Side-chain variants of a nanobody against a Lentzea Crp/Fnr regulator

The starting design was a 124-residue nanobody modelled against the helices and strands of a Crp/Fnr family transcriptional regulator from Lentzea. All structures, and all judgments of how a mutation affected binding, came from computation rather than experiment.

Target sequence: MESTVAPQLLAPQPPAPQPLTPQRLAVQRPVLTPAQESWRRFARSLEPVEFGRGDVLLRLGVPTEELFVLRSGKAKTCVTSSDGRELVLDFHCANEVVVEPTLFDAAPSVSTTVAITDVRAGRISRADLTKWLVLCPEITERLLGCIARRQRESHRMRMDVVQLDAPARLAKALLRLAGRFGSDRFGTDRRGSLLMVEDLTQEELGQYVGSRRDTVNKTLADFAQRGWISIERKSIFLTDPAQLSRRVRVGMPAVPKQR

Starting nanobody: QVQLQESGGGLVQPGSSLRLSCAASGFTFSEYLMHWVRQAPGKGPEWVSSILWDGLLTNYATSVKGRFSISRDNPSKTLYLQMNSLRPEDSAVYYCARDTDDDDDWFYDWLAYRGQGTQVTVSS

Computed backbone of the complex, before any changes:
Amino acid sequence: MESTVAPQLLAPQPPAPQPLTPQRLAVQRPVLTPAQESWRRFARSLEPVEFGRGDVLLRLGVPTEELFVLRSGKAKTCVTSSDGRELVLDFHCANEVVVEPTLFDAAPSVSTTVAITDVRAGRISRADLTKWLVLCPEITERLLGCIARRQRESHRMRMDVVQLDAPARLAKALLRLAGRFGSDRFGTDRRGSLLMVEDLTQEELGQYVGSRRDTVNKTLADFAQRGWISIERKSIFLTDPAQLSRRVRVGMPAVPKQR
Amino acid sequence: QVQLQESGGGLVQPGSSLRLSCAASGFTFSEYLMHWVRQAPGKGPEWVSSILWDGLLTNYATSVKGRFSISRDNPSKTLYLQMNSLRPEDSAVYYCARDTDDDDDWFYDWLAYRGQGTQVTVSS
């Protein structure tokens, strides 16, 4: 049989998986500011790339030539200490940027960024990004703000290791991560308005807060016993974020407040 | 009603050039990010290029960068793709697509607002 199968010209429908929840079909996008709209359009104009779980986005010691904007999935940025222990500097989720500041002077990356789930992202080279930075100041301002926030968080995390015990660091990390993860594209809560952290292992949380996995396990069990969190499969729901926030403040020096 | 109509495809030899056009109607063309997407037989859709509403900023897939050039003429509501140094791997149906406002992270949402496509065949 000589095939005459035309390429399927196909589908007037997108190739998306069938949505299973009416909420996804009915969600209306909020009105965006001009800067938010510019960022959305920038991100949607980038070359789509996919990473499987464990794939490397940026590799230690390799000159950085590109930036990624995550569209779905999660990644982590890590360094390895001289004794072989891994430290997680940050996690990244949808609508966040994977960028090393060394991109702007073409220096080698000082860390490794790796996908911890399947990741879909947009990519852009340094050279192409320069055109956007010149013509769209909103993009420049967004990237500068991202880098500045990461530097501020890095300083705070260094102080936390000195000033807070492991349960307080974990409580603080859960609050921070849930705020970032829970504010993704549709904000759908499995328990109404509960905040949640998902897709992270207890080992990764330990590497992030500077604590052993067994300490993280015991601390999470204690928080759950107190009713502050609820653990369901791969998700940690913050059922009493006020109490987690109070646990962070107990026994610590005054924390500078941002206006 | 959003309407997009592509034209300019054909059968050419490797190394040839083609210019694709896309006539748009039913929406305010000058307000939208526009895309070219292609689909070869037996493969999924492949993003080719995007152009911002004012025509000043463009992005290209790595596989076509340096060979293809996207442009738009907002007064005539027309999108263009100049394809130079064509290769057999460029053979596909090429679609003009308008960006959507109602989706945020699905790779192939461009296909929701596209035309019928124009066939480009590069035969060695």

With each chain numbered sequentially, the nanobody's CDR2 lay against target Arg41, Ser45 and a helical patch around Trp132. Its framework met target Glu47, Pro48 and Asp128, while its acidic CDR3 reached target Arg40 and Arg44. Each variant was compared with its parent, the best design up to that point.

The first mutation, T100Y, replaced a CDR3 threonine that made a backbone hydrogen bond to target Arg40. The variant's predicted engagement with the target faded. It could not be placed reliably, so the cause was uncertain, although the ring may have been too bulky.

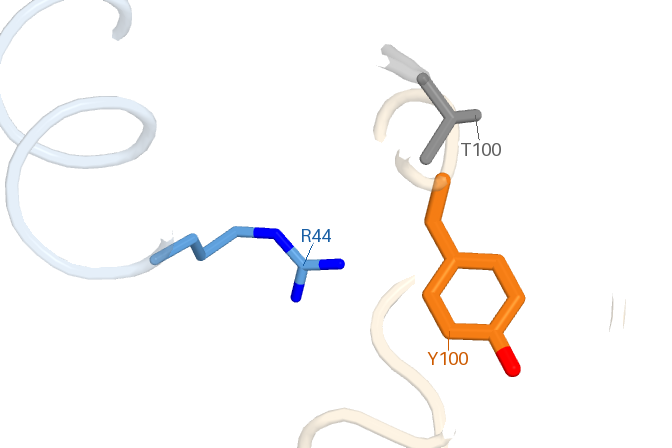
T100Y beside target Arg44, with the old side chain in gray, the new one in orange and the target in blue. Only one of the repeated predictions is pictured each time, with dashes for its possible hydrogen bonds; the text goes by what most predictions agree on, which may be fewer bonds.

W106S removed a CDR3 tryptophan that only grazed target Arg120. Introduced into the parent, it produced no net change in computed binding and was not retained. The nanobody shifted and the serine brushed target Arg24, suggesting that the large ring contributed little in this parent.

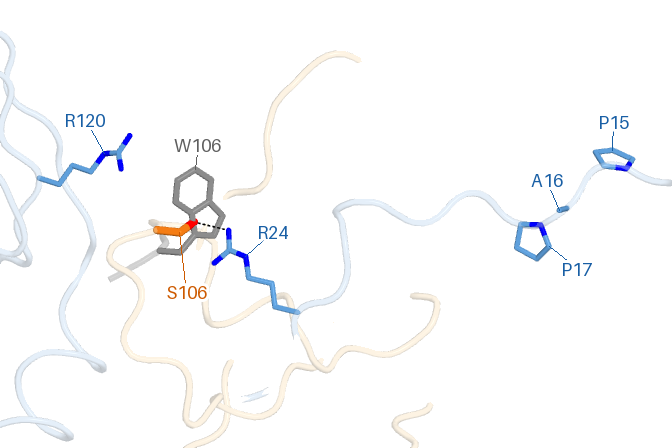
W106S with target Pro15, Ala16, Pro17, Arg24 and Arg120.

L57Y altered a CDR2 leucine that rested on target Lys131, Trp132 and Leu135. The variant was dropped, being predicted to bind worse. No dependable model of the complex emerged, but this largely nonpolar patch plausibly suited leucine better than a longer, hydroxyl-tipped ring.

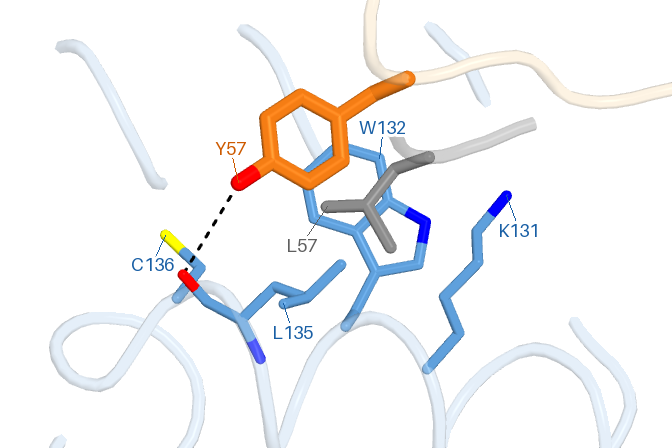
L57Y with target Lys131, Trp132, Leu135 and Cys136.

T58A shortened the neighbouring threonine, which had no consistent contact with the target. The prediction classed it as affinity-enhancing, and the variant became the parent. Alanine made no lasting contact either, but the nanobody settled differently: its Thr100 exchanged a hydrogen bond to target Arg40 for one to Arg44, its Asp102 gained a backbone hydrogen bond to Arg44, and its Tyr108 packed against target Pro48. The benefit was therefore probably indirect.

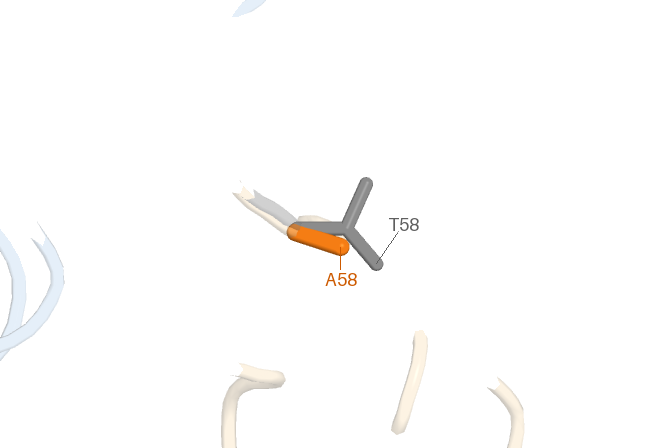
T58A, with the earlier nanobody superimposed on the new pose and no target residue near enough to draw.

D109S removed a charge from a CDR3 position that also lacked a stable target contact. Relative to the parent, predicted affinity was raised, and the mutation was carried forward with T58A. Serine lightly touched target Arg44. In the adjusted pose, nanobody Trp106 packed against target Arg71 and nanobody Phe107 against target Pro48 and Glu50, while nanobody Tyr108 left Pro48 and Arg71. A small neutral residue may have let the loop seat its aromatic rings better.

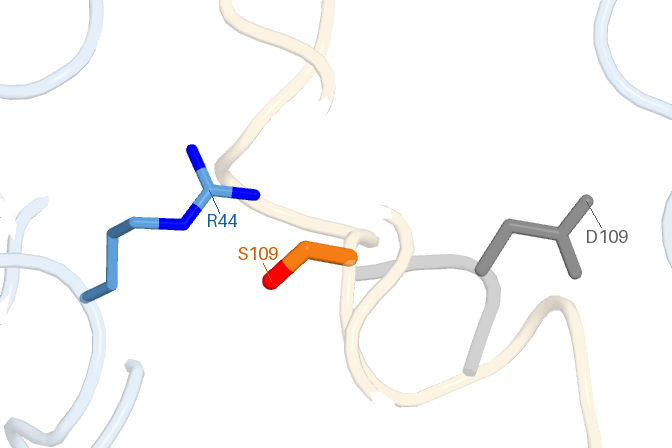
D109S beside target Arg44, with the earlier nanobody superimposed on the new pose.

D101W replaced a CDR3 aspartate that by now formed a salt bridge and a backbone hydrogen bond with target Arg40. The mutation was expected to weaken the complex greatly and was rejected. Tryptophan kept the backbone bond and lay against target Arg29 and Glu37, but the salt bridge disappeared. As the pose moved, hydrogen bonds from nanobody Asn59 to target Trp132 and from nanobody Tyr108 to target Arg120 also broke. A bulky ring among these charged residues apparently disturbed the wider interface.

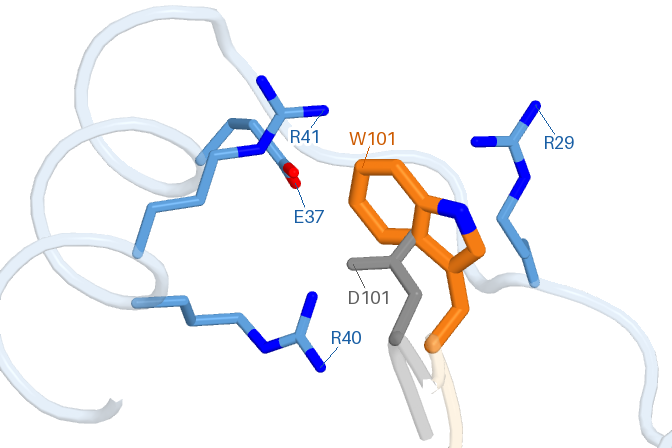
D101W with target Arg29, Glu37, Arg40 and Arg41, the earlier nanobody overlaid on the new pose.

S109Y enlarged the serine that skimmed target Arg44. Modelled engagement with the target declined, so serine stayed. Tyrosine did pack against Arg44, but nanobody Thr100 lost its hydrogen bond there, and the bonds to target Arg40 passed from nanobody Asp101 to Asp99 and Thr100. Since serine outranked both aspartate and tyrosine, the position seemed to favor a small, uncharged side chain.

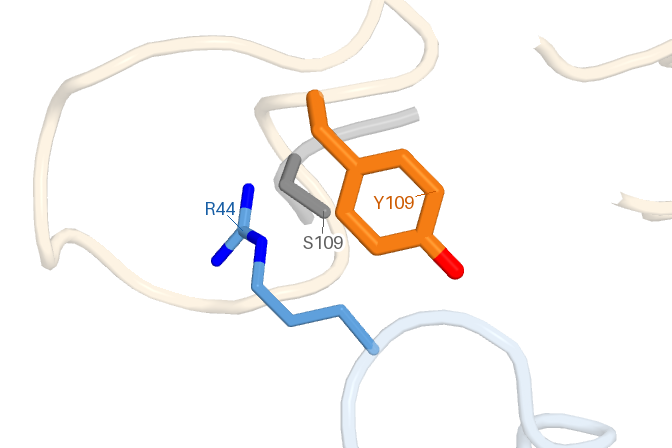
S109Y beside target Arg44, with the earlier nanobody overlaid on the new pose.

W53P substituted proline for a CDR2 tryptophan that leaned on target Arg41. It produced a gain in predicted binding and joined T58A and D109S in the parent. Proline maintained the contact, and nanobody Leu52 now reached Arg41 too, although nanobody Thr100 lost its hydrogen bond to target Arg44 and nanobody Asp101 its salt bridge to target Arg40. The compact proline may have stiffened the loop or allowed a closer approach.

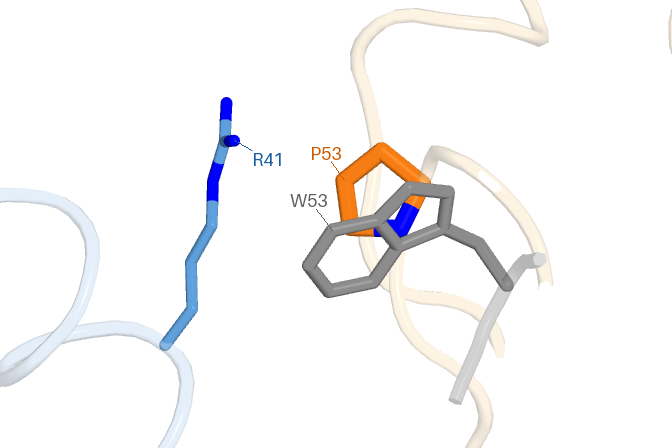
W53P beside target Arg41.

E31K reversed the charge of a CDR1 residue in marginal contact with target Arg41. The variant showed neither gain nor loss in computed binding, and the parent stood. In a shifted pose, lysine made a backbone hydrogen bond to Arg41, a kind of contact that needs no particular side-chain charge.

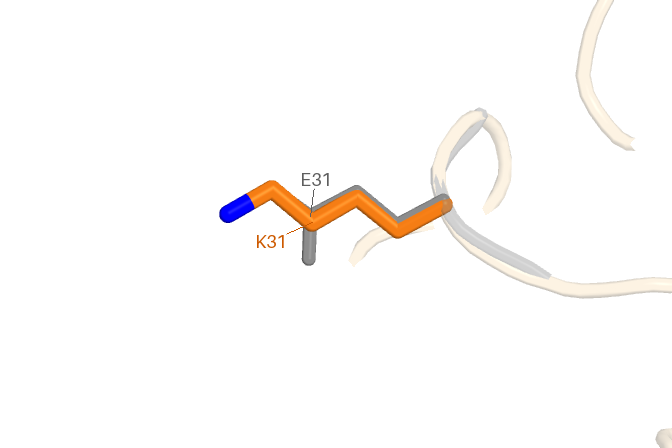
E31K, with the earlier nanobody superimposed on the new pose and no target residue near enough to draw.

L52I moved the branch point of a CDR2 leucine that packed against target Arg41 and Trp132. It was predicted to be affinity-neutral and was set aside. Isoleucine kept Trp132 but lost Arg41, and the salt bridge from nanobody Asp102 to target Arg24 also went. Hydrophobic contact with the tryptophan may have been what mattered here.

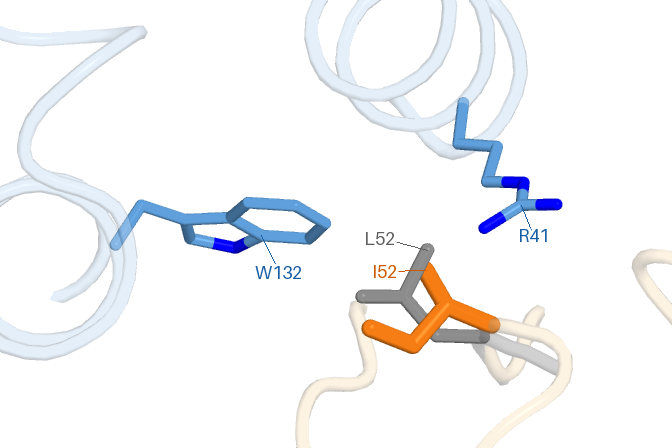
L52I with target Arg41 and Trp132.

D101E lengthened the aspartate, which in this parent only brushed target Arg29 and Arg40. Modelled affinity was neither raised nor lowered, and aspartate remained. Glutamate packed against Arg29 and formed a salt bridge and a backbone hydrogen bond with Arg40, but also approached the negatively charged target Glu37. Attraction and repulsion may have cancelled.

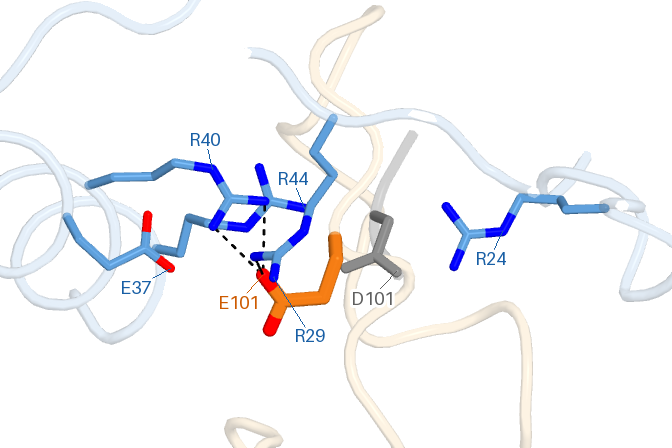
D101E with target Arg24, Arg29, Glu37, Arg40 and Arg44.

E31G removed the side chain of the glutamate that grazed target Arg41. The mutation was expected to leave the strength of the complex about the same and was not adopted. The pose moved, yet glycine touched Arg41 just as lightly. Together with E31K, this suggested that the side chain mattered little.

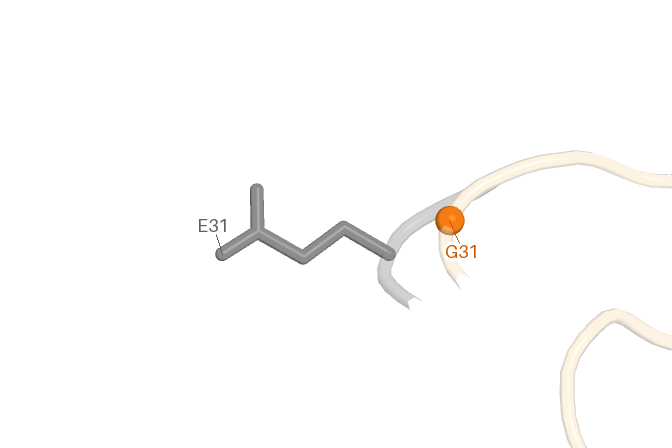
E31G, with no target residue near enough to draw.

Y108M replaced a CDR3 tyrosine that lay against target Pro14 and Arg120 and hydrogen-bonded to the arginine. Predicted engagement remained steady, and the parent was kept. The nanobody shifted, leaving methionine without a persistent partner. The contacts did not explain why this loss was tolerated.

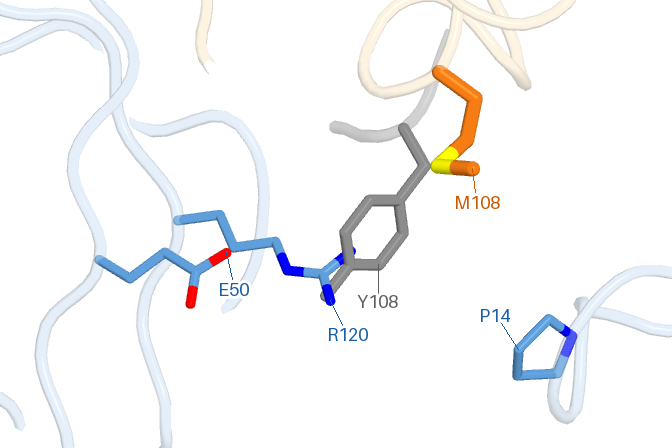
Y108M with target Pro14, Glu50 and Arg120.

N59I changed a CDR2 asparagine that nestled against target Ser45 and Trp132, hydrogen-bonding to both side chains and to the serine's backbone. It produced a large loss in computed binding and was discarded. Isoleucine packed against target Ser45 and Leu46 but could supply none of those bonds. The pose shifted, separating nanobody Trp47 from target Leu46 and nanobody Leu52 from target Arg41, and breaking a hydrogen bond between nanobody Thr62 and target Glu47. The amide had probably helped hold the surfaces in register.

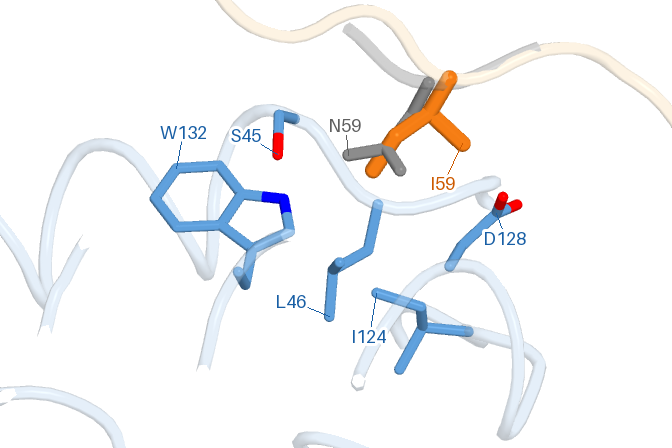
N59I with target Ser45, Leu46, Ile124, Asp128 and Trp132.

The best design overall combined W53P, T58A and D109S. It ranked far above the starting design, and its interface was predicted with confidence.

Final nanobody: QVQLQESGGGLVQPGSSLRLSCAASGFTFSEYLMHWVRQAPGKGPEWVSSILPDGLLANYATSVKGRFSISRDNPSKTLYLQMNSLRPEDSAVYYCARDTDDDDDWFYSWLAYRGQGTQVTVSS

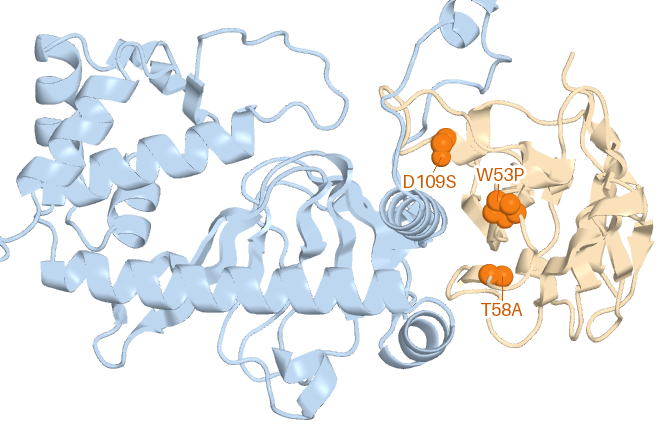
The final complex, with the target in pale blue, the nanobody in pale orange and the side chains that differ from the start as orange spheres.

Against this target, the predictions favored a binder with a hydrogen-bonding Asn59 facing target Ser45 and Trp132, supported by leucine at 57 and leucine or isoleucine at 52. They also favored compact residues, namely proline at 53, alanine at 58 and serine at 109, probably for their effects on neighbouring contacts. Positions 31 and 108 tolerated the substitutions tried, as did 106 in the starting pose.

The final model further paired nanobody Asp99, Asp102 and Asp103 with the target's Arg24, Arg40 and Arg44 as a group, and gathered nanobody Trp47, Phe107 and Trp110 around target Pro48. Framework Thr62 and Lys65 bonded to target Glu47 and Asp128, respectively. None of these nanobody positions was tested by mutation. The predictions argued against introducing large aromatic residues at 57, 100 or 109, and most strongly against tryptophan in place of the acid at 101 or a nonpolar isoleucine in place of the amide at 59.